# Fitting a nanobody to an archaeal GGDEF domain

Let's begin with an arginine. It sits on a strand of our target, right after two phenylalanines, so a long, charged side chain follows a pair of greasy rings. That strand and a neighbouring helix make up most of the site we are looking at. The target is a GGDEF domain-containing protein from a Nitrosopumilaceae archaeon, and the binder is a nanobody. All the structures and binding effects here are computed, and none is measured.

Here is the target: MILFKLNFHKNYSDAGIDDKLISEFLTFSVSAFPPSSNFFRVNDNSIAIILAEKLLRDVLPTVKGICDQVGVKKVWLDGMVEDFNINCGLVQFPEMGDKSGELLEKVTKAMSKAVETGPNTSALYESLQL

And here is the starting nanobody: QVQLVESGGGLVRPGGSLRLSCAASGSTSGIDSIGWYRQAPGKQRELVARITSDGSTKYADSVKGRFTISRDNAKNAVYLQMNSLKPEDTAVYYCNALVISETFNAYWGQGTQVTVSS

A model of the two together, with the target as the first chain:
């Protein structure tokens, strides 16, 4: 499981800016993942991706590439948002338990570790204690 | 569930034109945008063009001025008019739909081959 957190400040109080930003991000990123990938909204600003039959360490270069490209792209939603950046957590199966709850908790811990490193970063859960 | 069927691919000479069609069926009311992506052998799948439900469009720099994306809401269809085709446009072209609601999903068609050669 991969969890993207989209960080930004709104320049306007417009309903649906979150959805428009997610749409622009997915337009940008969806082709980097296999067609069989499943995408889910977790929170207002978070998107989960489930990859069947992939080792996440083999996907990490793709995730880092997305993070770097976001850092280079200066303008999102024609400037309706500021300081757009992402952080990403990755968790590998078969780390077992409730498949949604436990995986989401673990991937969120990895994502939070990436946030501590700075904008446009990623982390694998297997590098974390607990 | 959204199902996407591409059509209109084929063999064309350099400088020629093709019109691709993407027909959407199933639970289509939640579609936020439909786009075209392409994949040449040994390359990553790349965005070609995308149209949102409000009519906004986005194009890859390599196709600007040559390709036009359009939508027919009555037919639940999206079209890609490809003019001034070049050999580097040779690829499998995929239709993609984004459904953005409480649960976000990406749907892909099976692809249609476009070959530009003399």

Numbering runs sequentially along each chain, with no antibody scheme. At the start, the nanobody's framework lies against the target's helix: Tyr37 hydrogen-bonds to the backbone of Thr27, Arg45 uses its own backbone to bond to Ser31, and Trp108 rests on Val30 and Pro35. The nanobody's CDR3 loop spans the helix and the strand, where we find that arginine, the target's Arg41.

Each step mutates the best nanobody so far, which we call the parent sequence, and is judged against it.

## 1. Asn96→Tyr

Our opening mutation, Asn96→Tyr, is predicted to impair binding. This CDR3 asparagine only grazes the target's Val30, and with tyrosine there is no reliable model of the complex. A large ring may be too much for the space, but we have no new contacts to check that against. Asn96 stays.

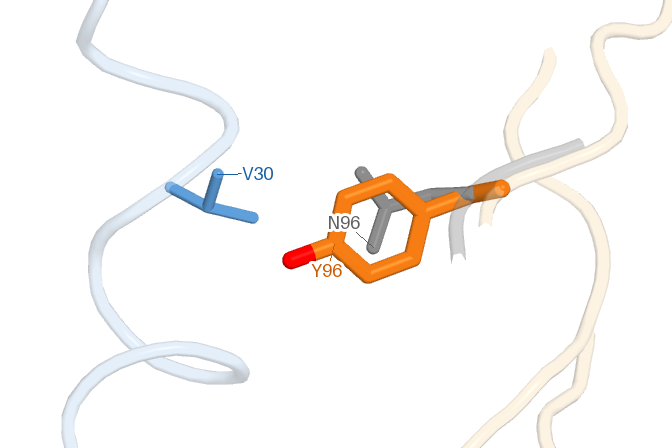
Asn96→Tyr beside the target's Val30, with the old side chain in gray, the new one in orange and target residues in blue. Dashes in these pictures mark polar contacts in a single prediction; some don't hold up in repeat predictions, and the text doesn't count them.

## 2. Leu98→Phe

With Leu98→Phe, also in CDR3, the design ranks higher. Leucine rests against the target's Leu26, while phenylalanine covers Leu26, Thr27 and Val30. The broader ring probably suits this largely nonpolar face of the helix.

There is a price: the nanobody's Arg50 loses its hydrogen bond to Thr27, and its Ile100 loses contact with Ser23. Even so, Phe98 enters the parent sequence.

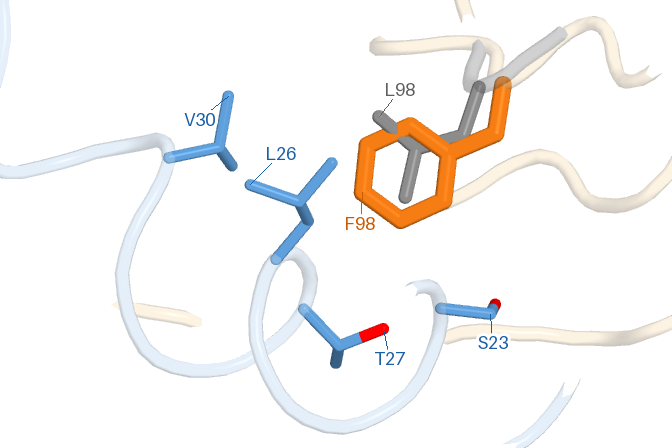
Leu98→Phe with the target's Ser23, Leu26, Thr27 and Val30.

## 3. Arg50→Asp, Asn96→Asp, Phe104→Val and Asn105→Asp

Together, Arg50→Asp, Asn96→Asp, Phe104→Val and Asn105→Asp are predicted to be very harmful. In the parent sequence, Arg50 of CDR2 leans on the target's Thr27, and Phe104 of CDR3 sits against Ile22 and Leu26. The two asparagines, 96 and 105, just brush Val30 and Phe39 respectively.

The mutant cannot be placed on the target with confidence. It adds negative charge near nonpolar surface and shrinks two packing side chains, so we cannot single out a cause. All four are discarded.

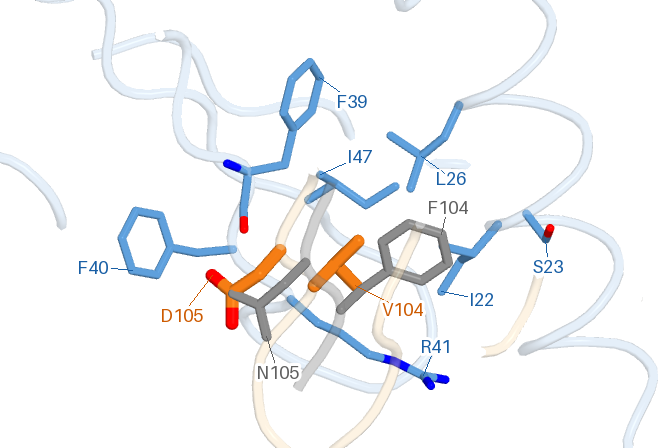
Phe104→Val and Asn105→Asp with target residues including Ile22, Leu26 and Phe39.

## 4. Phe104→Tyr

Phe104→Tyr ranks far lower than the parent sequence. The phenylalanine lies against the target's Ile22 and Leu26, and adding just a hydroxyl leaves us without a dependable binding pose. One reading is that this greasy spot has neither room for a longer ring nor a partner for its polar tip. We keep the parent sequence.

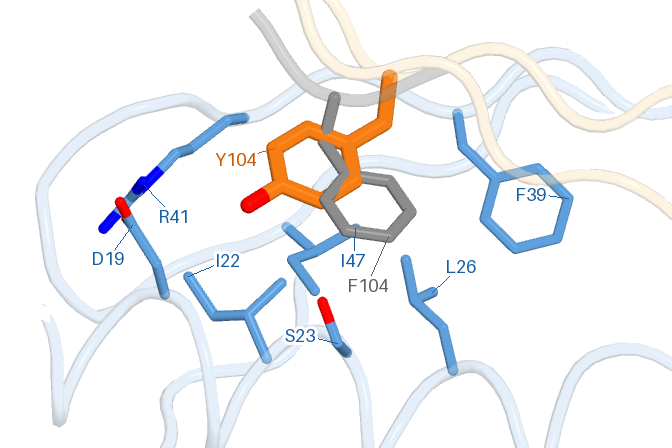
Phe104→Tyr among target residues including Ile22, Leu26, Phe39 and Ile47.

## 5. Asn105→His

Next door, Asn105→His is predicted to be harmless, with no real gain either. Asparagine and histidine both make only glancing contact with the target's Phe39, which suggests that this position contributes little. Asn105 is retained.

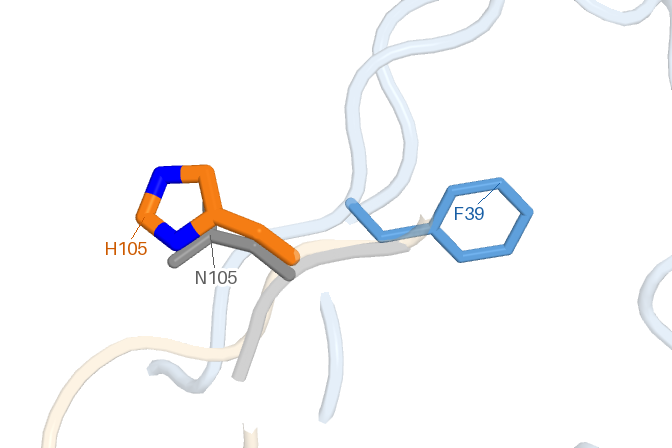
Asn105→His next to the target's Phe39.

## 6. Phe98→Asn

Phe98→Asn is predicted to impair binding severely. We give up the ring that covers the target's Leu26, Thr27 and Val30, and no trustworthy pose remains. A small polar amide is presumably a poor cover for that surface, where leucine serves and phenylalanine does better. The ring stays.

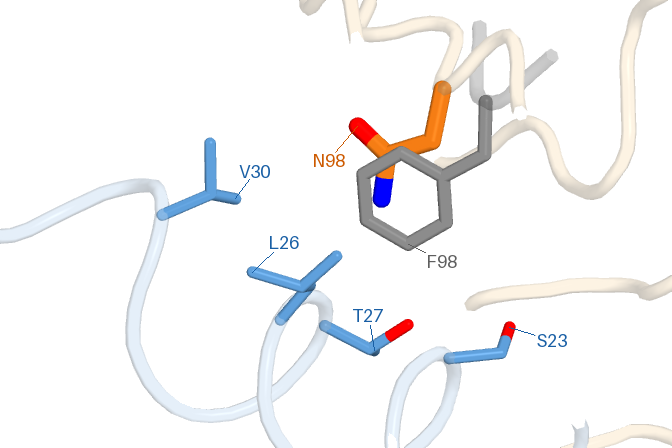
Phe98→Asn facing the target's Ser23, Leu26, Thr27 and Val30.

## 7. Asp32→Glu, Ser33→Thr, Thr103→Leu and Asn105→Gln

Now take Asp32→Glu and Ser33→Thr in CDR1, with Thr103→Leu and Asn105→Gln in CDR3. This set ranks much lower. In the parent sequence all four are marginal: Asp32 and Ser33 skim the target's Ser23, Thr103 skims Arg41, and Asn105 skims Phe39.

The mutant's placement is uncertain, and such faint contacts do not explain so large a drop. Each replacement is bigger, so crowding is one possibility. None is carried forward.

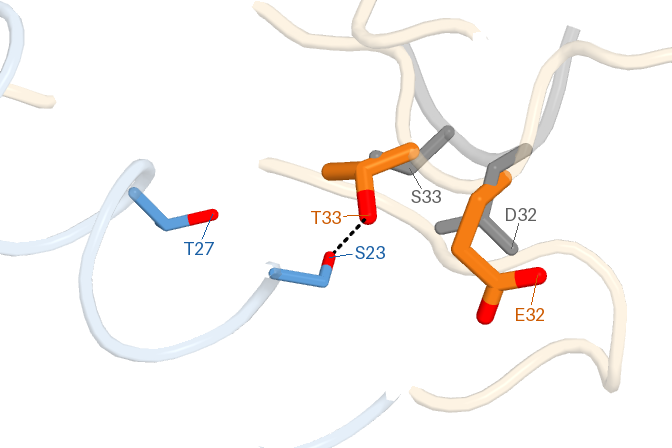
Ser33→Thr and Asp32→Glu near the target's Ser23 and Thr27.

## 8. Asp32→Leu

On its own, Asp32→Leu is predicted to be harmful. The aspartate hardly reaches the target's Ser23 in this parent sequence, yet with leucine the complex is no longer modelled convincingly. Perhaps a bulky, greasy group is ill suited to this polar edge of the site. We stay with Asp32.

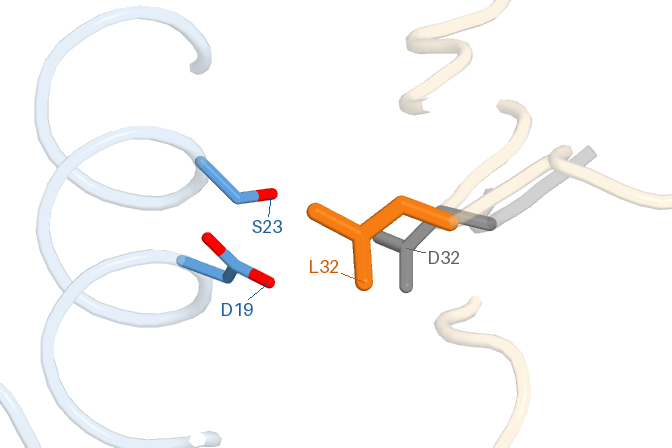
Asp32→Leu near the target's Asp19 and Ser23.

## 9. Phe104→Leu

Phe104→Leu is predicted to improve binding greatly. Phenylalanine contacts the target's Ile22 and Leu26. Leucine keeps both and also reaches Phe39, Phe40, Arg41 and Ile47, so it bridges helix and strands.

The rest of the loop responds too. The nanobody's Ile100 gains packing against Ile22 and Ser23, and the backbone of its Ser101 forms a hydrogen bond to Arg41.

Why would a smaller residue touch more? A branched, flexible side chain may settle into a recess that a rigid ring cannot fully enter, which would also fit the tyrosine result. Valine comes only with other mutations, so it tells us little. Leu104 joins the parent sequence.

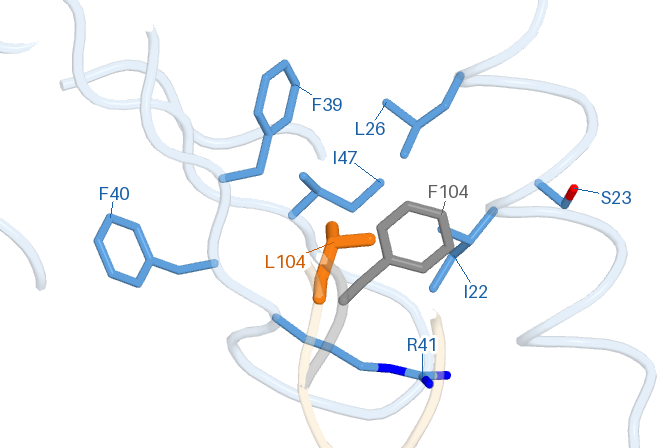
Phe104→Leu with target residues including Ile22, Leu26, Phe39, Phe40, Arg41 and Ile47.

## 10. Asn96→Ile, Phe98→Ile, Ile100→Tyr and Ser101→Asp

A CDR3 carrying Asn96→Ile, Phe98→Ile, Ile100→Tyr and Ser101→Asp ranks far lower. Asn96 is only a light contact for the target's Val30, but the others are well engaged. Phe98 covers Leu26, Thr27 and Val30, Ile100 lies along Asp19, Ile22 and Ser23, and Ser101 bonds through its backbone to Arg41.

An aspartate near an arginine may sound attractive, but no credible pose emerges to show a salt bridge. Reshaping two packing residues at once could be the trouble, though this step cannot separate the effects. The parent sequence stands.

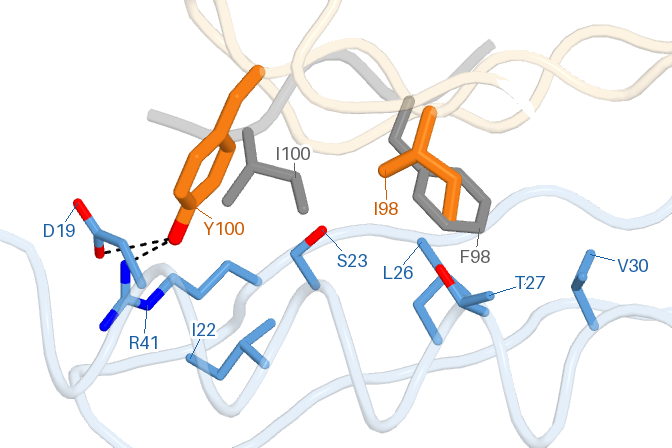
Ile100→Tyr and Phe98→Ile with target residues including Asp19, Ile22, Leu26 and Val30.

## 11. Arg50→Gly

Back in CDR2, Arg50→Gly is predicted to be very harmful. Arginine packs against the target's Thr27, whereas glycine has no side chain to offer, and the binding pose becomes uncertain. The loss may leave a gap in the interface or loosen the nanobody's own structure. Arg50 is kept.

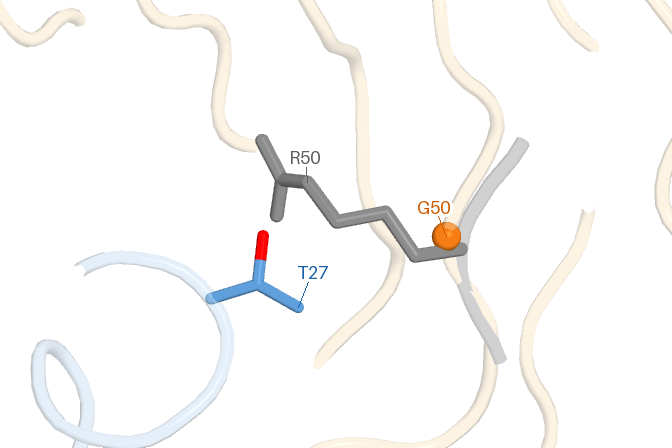
Arg50→Gly opposite the target's Thr27.

## 12. Arg50→Thr

With Arg50→Thr, the design ranks much lower. Here we do have contacts to inspect. Threonine still touches the target's Thr27, as arginine does, but the nanobody's Phe98 no longer does.

Taken with glycine, this suggests that the long arginine helps support the packing around it, although the contacts only partly account for the size of the drop. Arginine remains.

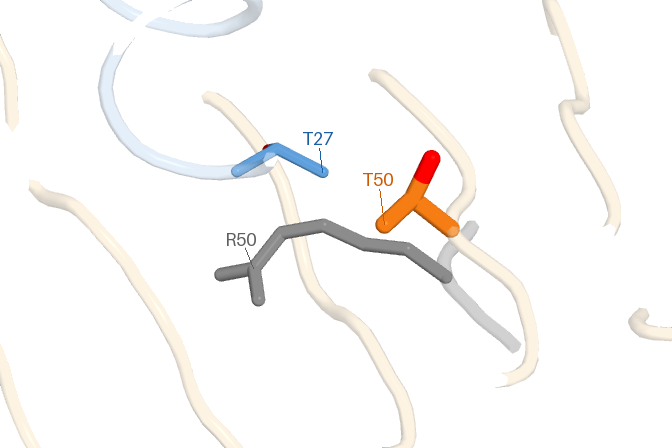
Arg50→Thr beside the target's Thr27.

## 13. Ser101→Gly, Glu102→Ser, Thr103→Asn and Ala106→Val

The combination of Ser101→Gly, Glu102→Ser, Thr103→Asn and Ala106→Val is predicted to be helpful. Its contacts look much like the old ones. Gly101 preserves the hydrogen bond to the target's Arg41, as a backbone interaction needs no side chain. Positions 102 and 103 still only graze Arg41, and position 106 still rests on Phe39.

Valine may cover that ring more fully than alanine, or glycine may ease the turn of the loop. The contacts do not settle it, so the credit goes to the group, and all four enter the parent sequence.

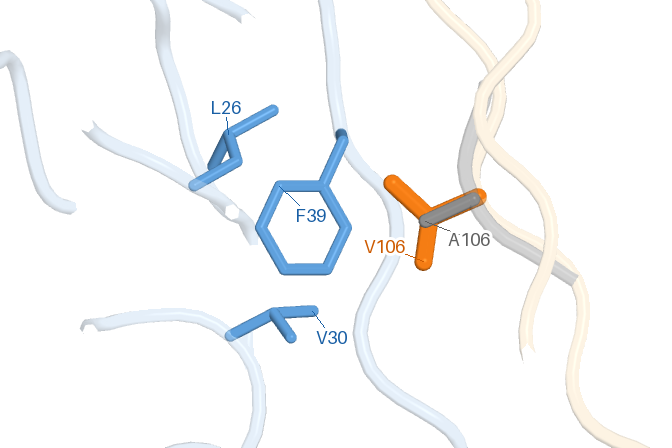
Ala106→Val with the target's Leu26, Val30 and Phe39.

## 14. Asp32→Thr

Asp32→Thr ranks about level with the parent sequence, in which Asp32 now hydrogen-bonds to the target's Ser23. Threonine makes no lasting contact with the target, while the nanobody's Arg50 regains its hydrogen bond to Thr27. One bond might offset the other, or neither may matter much. The mutation is not adopted.

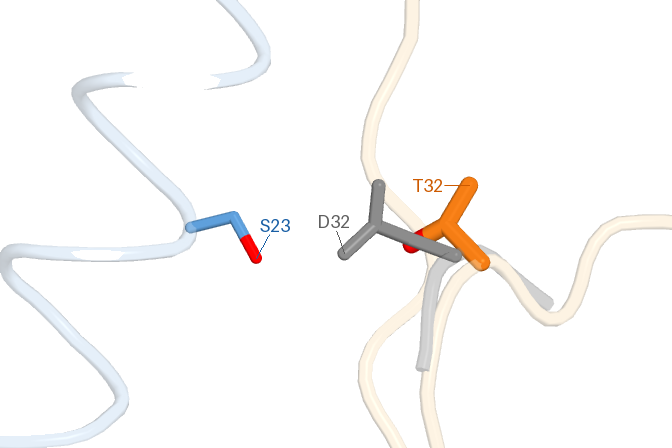
Asp32→Thr near the target's Ser23.

## 15. Asp32→Ser

Asp32→Ser is predicted to leave binding essentially unchanged. Serine also gives up the hydrogen bond to the target's Ser23, and this time no new contact appears elsewhere. That bond therefore seems dispensable, and the earlier leucine result more likely reflects bulk or greasiness. Asp32 stays.

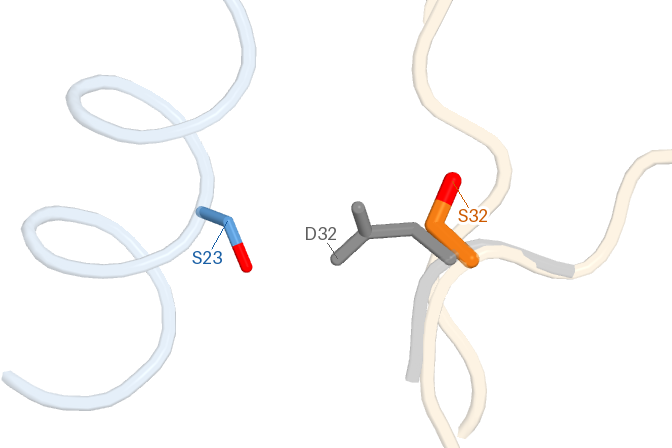
Asp32→Ser near the target's Ser23.

## What this target asks of a binder

The best design comes from step 13 and carries Leu98→Phe, Ser101→Gly, Glu102→Ser, Thr103→Asn, Phe104→Leu and Ala106→Val. It ranks far higher than the starting nanobody, and its interface is predicted with confidence.

Its sequence is: QVQLVESGGGLVRPGGSLRLSCAASGSTSGIDSIGWYRQAPGKQRELVARITSDGSTKYADSVKGRFTISRDNAKNAVYLQMNSLKPEDTAVYYCNAFVIGSNLNVYWGQGTQVTVSS

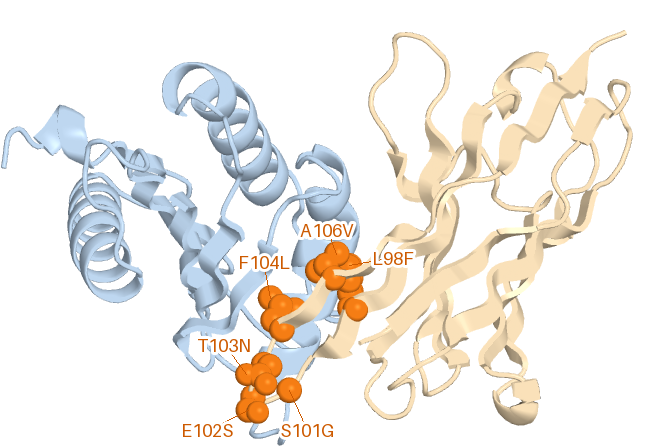
The final complex, with the target in pale blue, the nanobody in pale orange and the side chains that differ from the start as orange spheres.

Above all, the predictions favor well-fitted nonpolar side chains in CDR3. Position 98 does best with an aromatic ring across the target's Leu26, Thr27 and Val30, and position 104 with leucine between Ile22, Leu26 and the strands. Around them, the nanobody's Ile100 lines the helix, Val106 meets Phe39, and the backbone at 101 bonds to Arg41, though these positions are never varied alone.

Outside CDR3, the predictions favor keeping the long arginine at 50 against the target's Thr27, while position 32 accepts aspartate, serine or threonine. The framework's Tyr37, Arg45, Leu47 and Trp108 contact the target in both the starting and final designs and go untested. So does the nanobody's Lys58, which sits near the like charge of the target's Lys73.

As for what to avoid, the predictions argue against tyrosine at 96 or 104, asparagine at 98, leucine at 32, and shortening Arg50 to glycine or threonine.